The surface of primosomal replication protein N (from Burkholderiaceae) covered by this binder consisted mostly of β-strands, where acidic and basic side chains lay among glycines and small nonpolar residues. The binder was a nanobody, altered by successive swaps, with each mutant compared against the current lead. None of these proteins was made or tested, so all structures and binding effects are predictions.

Target sequence: MDSRAGPVVEPRLAESGFDPVNQVRLTGELVGKETLRYTPAGIPILDARLAHRCEVTQAGHRRQVEFDIALSFSGPLAQRADGLRLGQAIDAIGFLAPRRRQSKSLTLHVTRYAAIDPASHEPNSN

Starting nanobody: DVQLVESGGGLVQPGGSLRLSCAASESISSIHMIAWYRQGPGEQRELVAVIVSGGTTDYADSVKGRFTISRDNAKNMVYLLMSNLRPEDTAVYYCNRLFYSPWGQGTQVTVSS

Predicted starting complex, target first:
């Protein structure tokens, strides 16, 4: 193993103290849900979409934020999430990654979630 | 804030059709997603149809193939065309831009003989 010739300097990752973080928490409403499917290894996968809206302050100004994002649930979590109805409010935690190596869009790969009971929310009753 | 006002509800016999309208107070072209929800007597509110700004739609399983959501950005309108109505479709129907806290009054749909 002697092919390290050339001017390339090895990266110094071990000394940087770098601890990468990739954790995202979003609340939203389930606005798409596909059929539960399985990988060749038998792992359950559920693909869904979460719609998010909030107001944030950025540079002293209020900004409305609205988007939908793909969700992916795997394993036993996917089997539980398959019971969610369209419109279910959820609080999801996971990490962002493309679905496929070449994808330009990101998916939230959910590692945990809590379903919010919409029966505790009333419509405006004016 | 955008106000959304529902209309077009009424009494219809099973198998009938009805078109609901959702009128927006501002341009809907800047709103990413609008949806129709319904709440039947003693029931939880459920999302029945959603449309995004790019035109993609999705539906609850209970209404797939019977309901069609559409948007007309030039008229600031969102519609829900309901076909082959069933008694279990009886509900107050609301349009909203997701999780939007102030709901409108909704429009009542009653499917009964």
């Amino acid at each position: 193993m002697d092919s390290r010739a050339g001017p390339v300097v090895e990266p110094r990752l071990a000394e940087s103290g770098f601890d990468p973080v990739n954790q995202v928490r979003l609340t939203g409403e389930l606005v798409g849900k596909e059929t539960l499917r399985y990988t060749p290894a038998g792992i359950p996968i559920l693909d869904a979409r979460l719609a998010h809206r909030c107001e944030v302050t950025q540079a002293g100004h209020r900004r409305q934020v609205e988007f939908d994002i793909a969700l992916s649930f795997s394993g036993p979590l996917a089997q539980r999430a398959d019971g969610l109805r369209l419109g279910q409010a959820i609080d999801a935690i996971g990490f962002l990654a493309p679905r496929r190596r070449q994808s330009k869009s990101l998916t939230l790969h959910v590692t945990r979630y809590a379903a919010i009971d919409p029966a505790s929310h009333e419509p405006n009753s004016n | 804030d955008v106000q959304l006002v529902e209309s077009g509800g009424g009494l219809v016999q099973p198998g009938g059709s009805l078109r609901l309208s959702c009128a927006a107070s501002e341009s809907i072209s800047s709103i990413h997603m609008i949806a129709w929800y319904r709440q039947g007597p003693g029931e939880q509110r459920e999302l029945v149809a959603v449309i995004v700004s790019g035109g993609t739609t999705d539906y609850a399983d209970s209404v797939k193939g019977r309901f069609t959501i559409s948007r007309d950005n030039a008229k600031n309108m969102v519609y829900l065309l309901m076909s082959n109505l069933r008694p279990e479709d009886t509900a107050v129907y609301y349009c909203n831009r997701l999780f939007y806290s102030p709901w409108g009054q909704g429009t009542q749909v009653t499917v009964s003989s």

Residues are numbered sequentially along each chain, rather than by an antibody scheme. All swaps are in the binder.

## Mutant 1: R97Y and Y100H

With R97Y and Y100H in CDR3, the binder's predicted hold on the target loosened. Neither the starting nanobody nor this mutant could be placed reliably on the target, so contacts could not explain the difference. The starting sequence remained the lead.

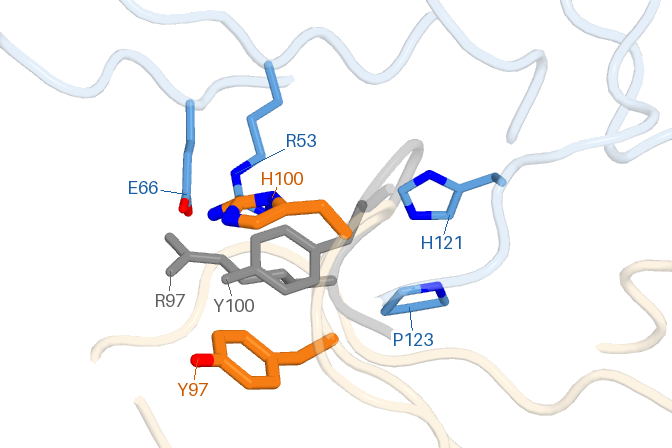
R97Y and Y100H with target Arg53 and Glu66, showing old side chains in gray, new ones in orange and target residues in blue. Each close-up shows one of several predicted models, with close polar atoms joined by dashes; the discussion ignores those that don't recur across predictions.

## Mutant 2: F99T and P102L

The F99T/P102L mutant was expected to bind more weakly than the current lead. It gave up an aromatic ring and a proline in CDR3, but its position on the target was still uncertain, leaving the cause unknown. Both swaps were dropped.

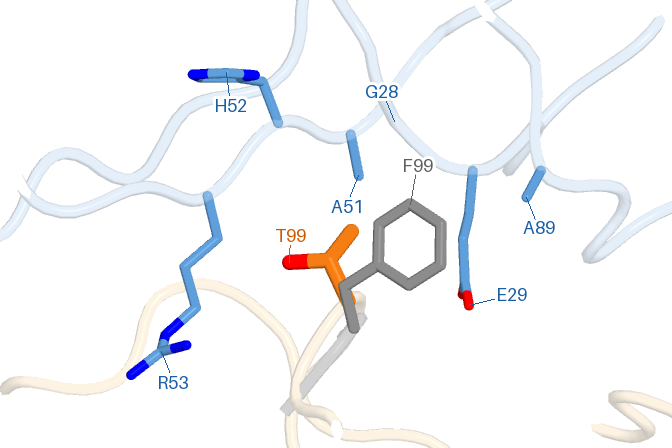
F99T with target Gly28, Glu29 and Arg53.

## Mutant 3: L98Q and P102V

Set against the current lead, L98Q with P102V bound about equally in the model. A polar side chain at 98 and a branched one at 102 still yielded no dependable binding orientation, and the lead stood.

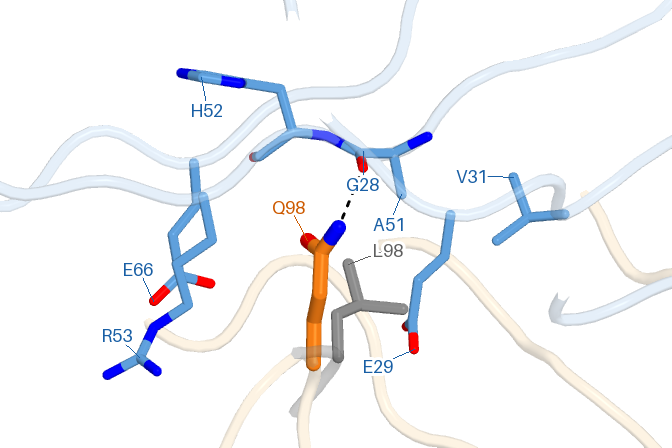
L98Q with target Glu29, Val31 and Ala51.

## Mutant 4: L98P and P102G

With L98P and P102G in place, the binder was predicted to bind far better. A well-defined complex appeared, in which Pro98 rested against target Val31 and Gly102 grazed target Ser125. Proline restricts the backbone while glycine frees it, so the pair may have reshaped CDR3 to suit the strands. Their separate contributions were unknown, and both were carried forward in the new lead.

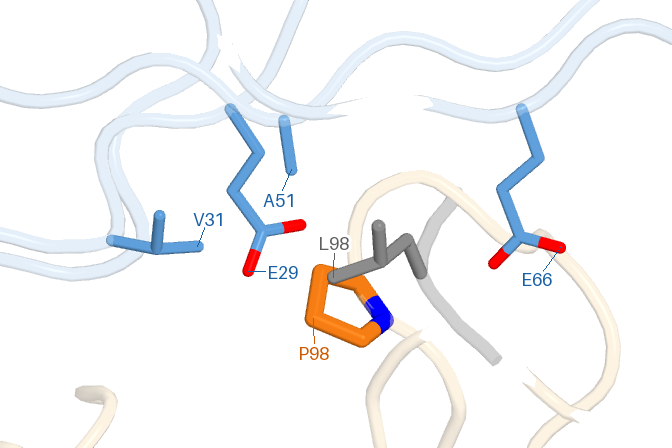
L98P with target Glu29, Val31 and Ala51.

## Mutant 5: D58G and G102N

Under D58G and G102N, computed engagement of the target waned sharply. In CDR2, Gly58 skimmed target Val31 and Gly32 as Asp58 had, and also Leu86, while Asn102 lost the light touch on target Ser125. The binder shifted, gaining some packing elsewhere, but its framework Tyr37 lost both its hydrogen bond and its packing with target Glu29. That loss may have outweighed the gains, and the mutant was discarded.

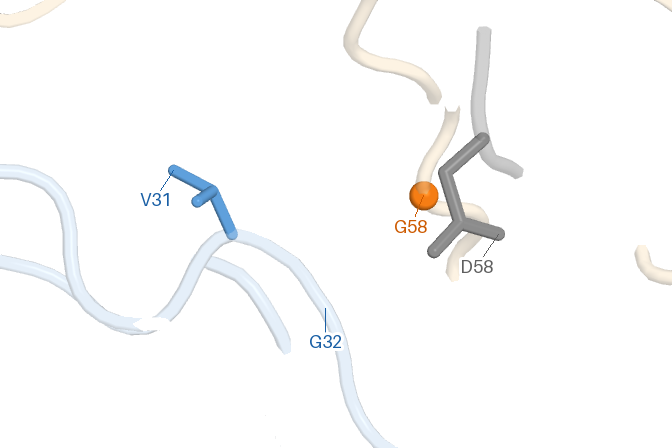
D58G with target Val31 and Gly32.

## Mutant 6: S101N and G102S

S101N and G102S greatly loosened the modelled hold. Ser101 and Gly102 had only brushed target Glu122 and Ser125, yet the mutant no longer settled into a reliable position. Such faint contacts hardly explained the result, which may instead have reflected a change in loop shape. The lead was retained.

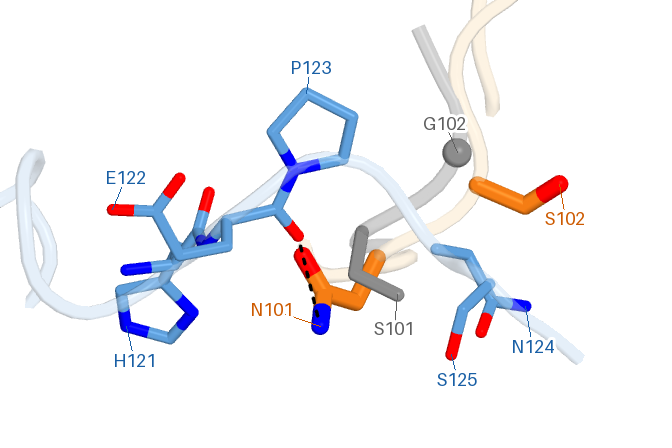
S101N and G102S with target Glu122 and Ser125.

## Mutant 7: Y59G and R97H

The Y59G/R97H mutant was expected to show much weaker binding than the current lead. Tyr59 had lain at the edge of target Leu86, and Arg97 had formed a salt bridge with target Glu66. Histidine is shorter and mostly uncharged, making it a poor substitute in such a bridge, while glycine may have destabilized CDR2. No credible complex remained, and neither swap was kept.

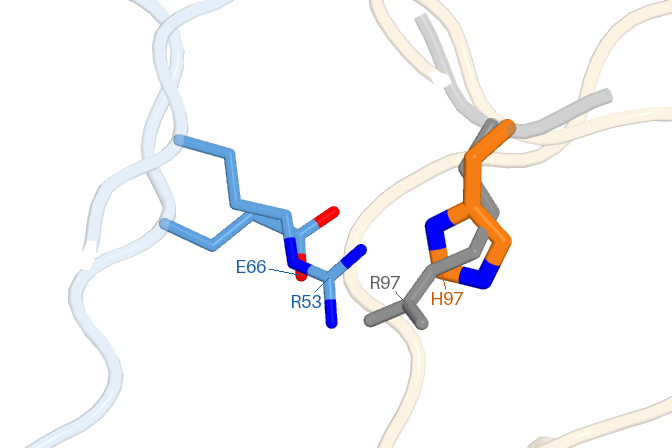
R97H with target Arg53 and Glu66.

## Mutant 8: Y59S and Y100F

Compared with the current lead, Y59S with Y100F bound far more weakly in the prediction. Tyr100 had packed against target Arg53, and phenylalanine preserved its ring, yet the binder's placement again became uncertain. Both mutants lacking Tyr59 had fared badly, hinting at a structural role beyond its slight contact with target Leu86, although neither tested it alone. The lead was unchanged.

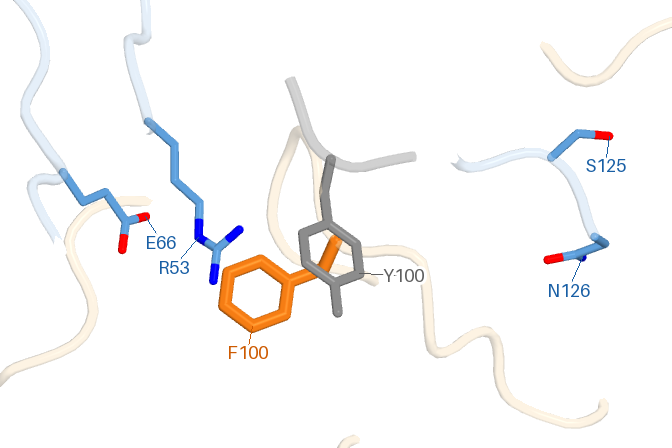
Y100F with target Arg53 and Glu66.

## Mutant 9: S101T and G102P

Carrying S101T and G102P, the binder was predicted to bind worse. Thr101 turned a glancing contact with target Glu122 into packing and a hydrogen bond, whereas Pro102 left target Ser125. Among other changes, binder Glu46 gained a salt bridge with target Arg85, but Gln44 and Arg45 lost their contacts with that residue, and binder Leu47 left target Val31. New polar bonds thus did not ensure improvement, and the swaps were dropped.

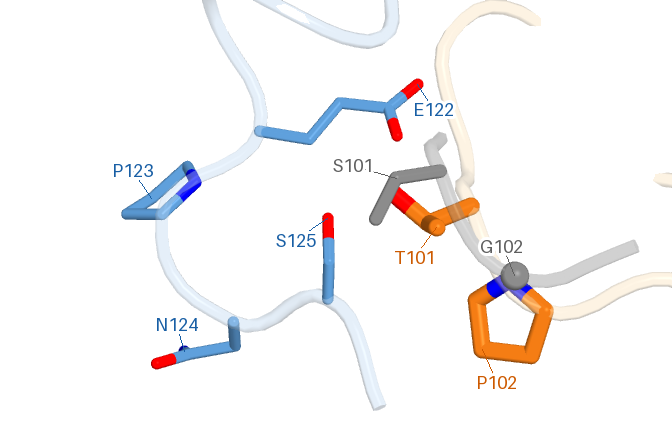
S101T and G102P with target Glu122, Pro123 and Ser125.

## Mutant 10: D58N and S101R

With D58N and S101R, modelled engagement intensified. Asn58 lightly touched target Val31 and Gly32, like Asp58, and also Lys33. Arg101 packed on target Pro123, where serine had only grazed Glu122. The long arginine side chain may have supplied useful contact area, and the neutral amide may have sat more easily than a carboxylate at the interface. Although binder Gln44 and Arg45 lost contact with target Arg85, this mutant became the lead.

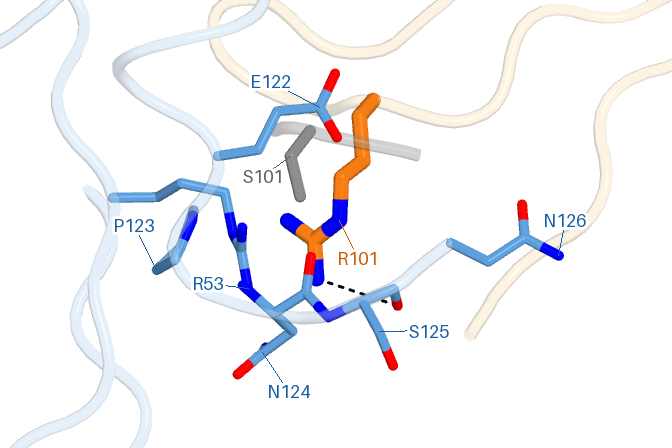
S101R with target Glu122 and Pro123.

## Mutant 11: P98F and Y100K

P98F with Y100K loosened the predicted hold severely. Phe98 extended proline's contact with target Val31 to Glu29 and Ala51, and its backbone hydrogen-bonded to target Arg53. Lys100, however, scarcely reached Arg53, on which tyrosine had packed. Binder Tyr37 also lost its packing on target Glu29, and Phe99 its backbone hydrogen bond there. The larger ring may have displaced its neighbours, and lysine was probably a poor partner for a positive residue. Neither swap was kept.

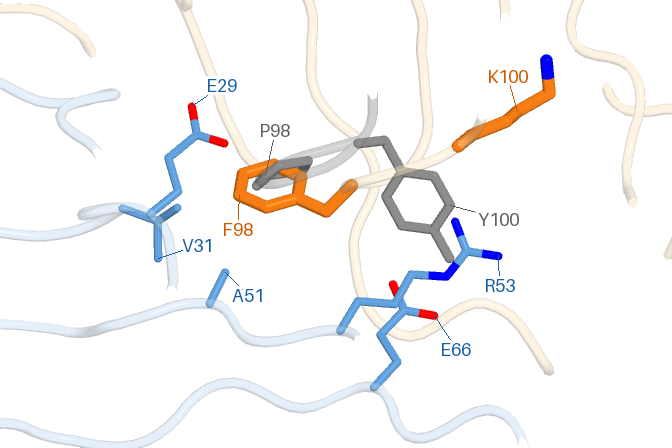
P98F and Y100K with target Glu29, Val31, Ala51 and Arg53.

## Mutant 12: M33F and V50F

The M33F/V50F mutant was expected to bind much more weakly than the current lead. In CDR1, Met33 had covered target Val31 and Asp68, whereas Phe33 lay on Ala51, Glu66 and Phe67. Phe50 packed on target Val31 and Ala51, where valine had just brushed Val31. Two large rings may have crowded this patch despite the added contact. The lead stood.

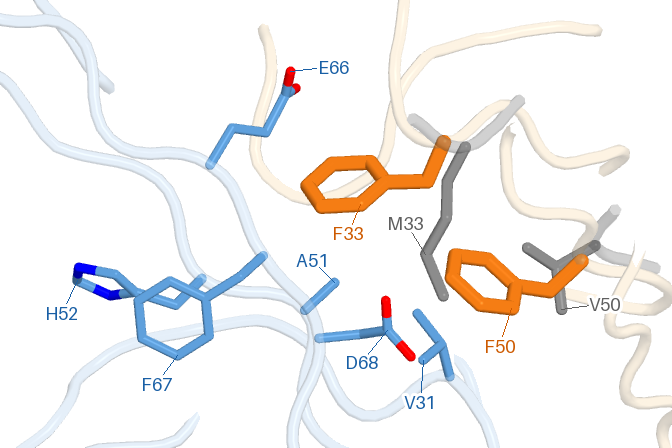
M33F and V50F with target Val31, Ala51, Glu66 and Asp68.

## Mutant 13: V50P and F99Y

Against the current lead, V50P with F99Y came out about even in computed binding. Pro50 sat more closely on target Val31. Tyr99 retained phenylalanine's packing on target Thr27, Gly28 and Glu29 and its backbone bond to Glu29, adding a hydrogen bond to Thr27 but leaving Arg53. Gains and losses may have cancelled, and the lead was kept.

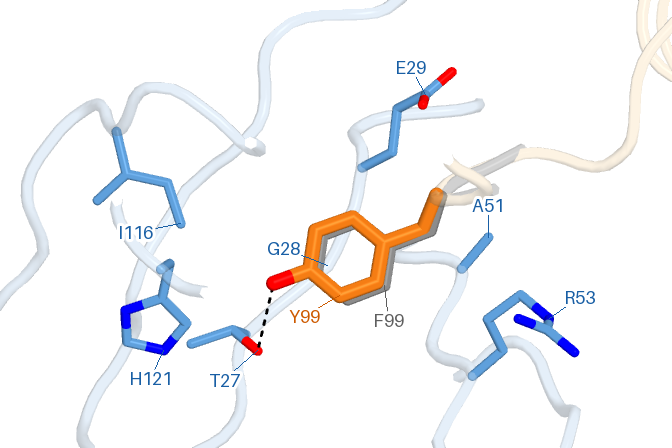
F99Y with target Thr27, Gly28, Glu29 and Arg53.

## Mutant 14: H32N and R101T

With H32N and R101T installed, predicted binding was worse. Asn32 preserved histidine's hydrogen bond to target Asp68 but lost its packing across Glu66, Phe67 and Asp68. Thr101 merely skimmed target His121, giving up arginine's contact with Pro123. Both smaller side chains covered less of the target, a plausible cause of the decline, and both were dropped.

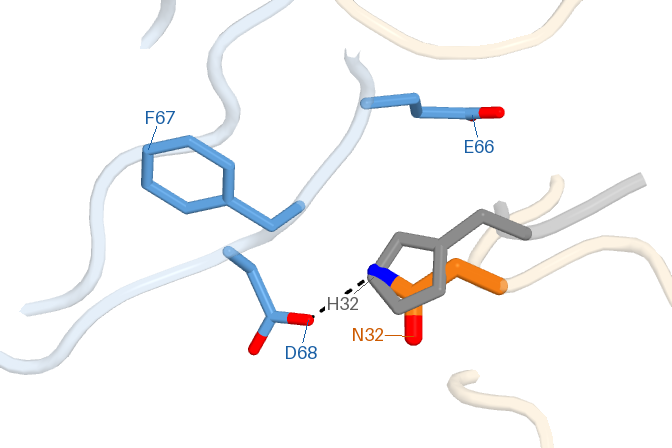
H32N with target Glu66, Phe67 and Asp68.

## Mutant 15: V50P and Y100H

Computed engagement persisted essentially unchanged with V50P and Y100H. Pro50 again packed on target Val31, and His100 took over tyrosine's packing on target Arg53. A smaller ring therefore seemed tolerable at 100 in this setting, but the mutant did not replace the lead.

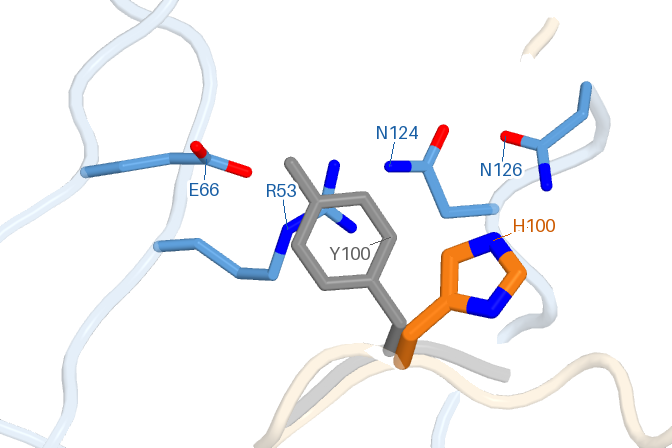
Y100H with target Arg53 and Glu66.

## Mutant 16: H32R and R97N

H32R and R97N greatly weakened the modelled grip. Arg32 exchanged histidine's hydrogen bond to target Asp68 for a salt bridge, but came close to the like charge of target Arg49. Asn97 made no lasting contact, forfeiting the bridge to target Glu66. The binder moved, and its Tyr37 again parted from target Glu29. The new ion pair apparently could not offset these costs, and the lead stood.

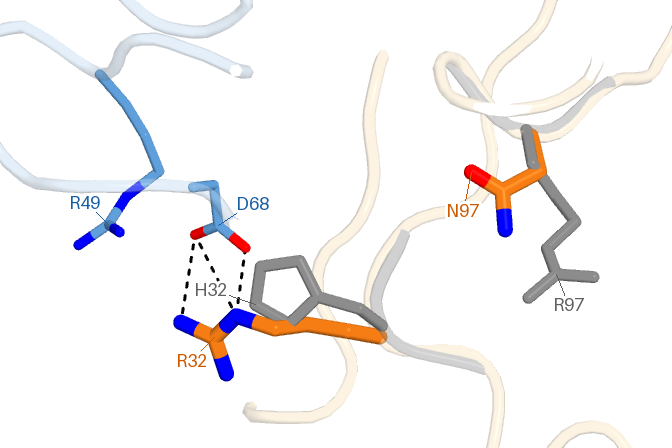
H32R and R97N with target Arg49 and Asp68, with the old binder laid onto the new pose.

## Mutant 17: M33V and F99R

The M33V/F99R mutant was expected to bind more strongly than the current lead. Val33 kept methionine's contact with target Asp68 but left Val31. Binder Val52 now packed on target Val31 and Arg49, and the backbone of binder Ser53 hydrogen-bonded to Asp68, while His32 lost its bond there and its packing on target Glu66 and Phe67. Arg99 lay along target Gly28, Glu29 and Arg53, without phenylalanine's Thr27 contact or backbone bond to Glu29. The smaller valine may have let CDR2 approach, though neither swap was isolated. Both were kept.

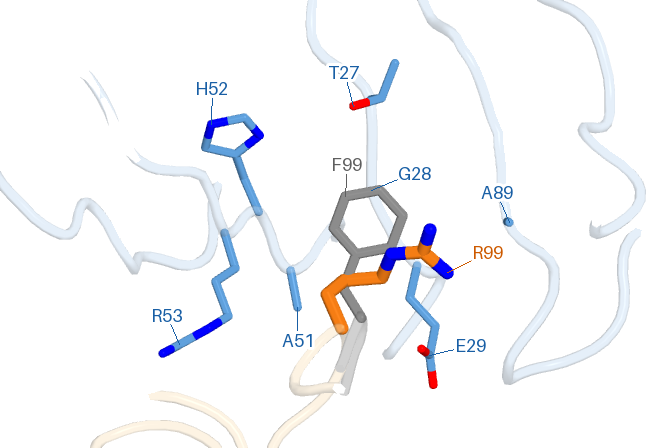
F99R with target Gly28, Glu29 and Arg53.

## What the target favored

The best design overall was mutant 17, combining M33V, D58N, L98P, F99R, S101R and P102G. It had a confidently modelled interface and far stronger predicted binding than the starting nanobody.

Final nanobody: DVQLVESGGGLVQPGGSLRLSCAASESISSIHVIAWYRQGPGEQRELVAVIVSGGTTNYADSVKGRFTISRDNAKNMVYLLMSNLRPEDTAVYYCNRPRYRGWGQGTQVTVSS

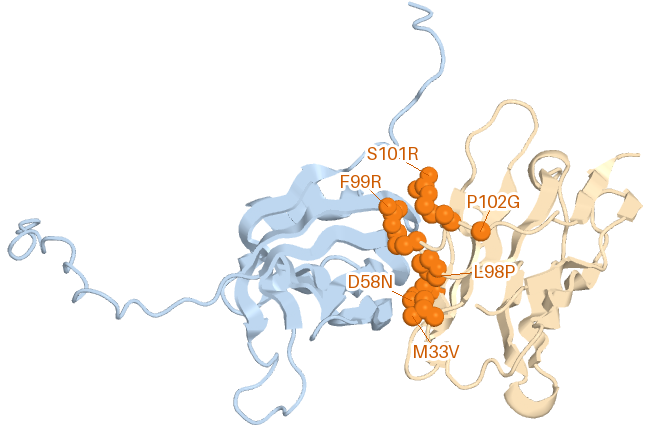
The final complex, with the target pale blue, the binder pale orange and side chains differing from the start as orange spheres.

The predictions favored compact nonpolar side chains around target Val31, supplied by binder Pro98, Val50 and Val52, with Leu47 covering target Leu86 and Gly87. Around this patch, they favored partners for the target's acids: Tyr37 hydrogen-bonding to Glu29, Arg97 bridging to Glu66 despite nearby target Arg53, and Ser53 hydrogen-bonding to Asp68 beside a small Val33. They also favored a neutral Asn58 bonding to the backbone of target Val31, a long Arg99 across the strands, and a ring at 100 against target Arg53. Arg101 and the flexible Gly102 accompanied predicted gains.

The predictions disfavored bulky aromatics at 33, 50 and 98, positive charges at 32 or 100 near the target's arginines, replacement of Arg97, Tyr59 or Gly102, and shifts that separated Tyr37 from target Glu29. Because every swap came with a partner, these preferences were inferences from combinations rather than established effects of single residues.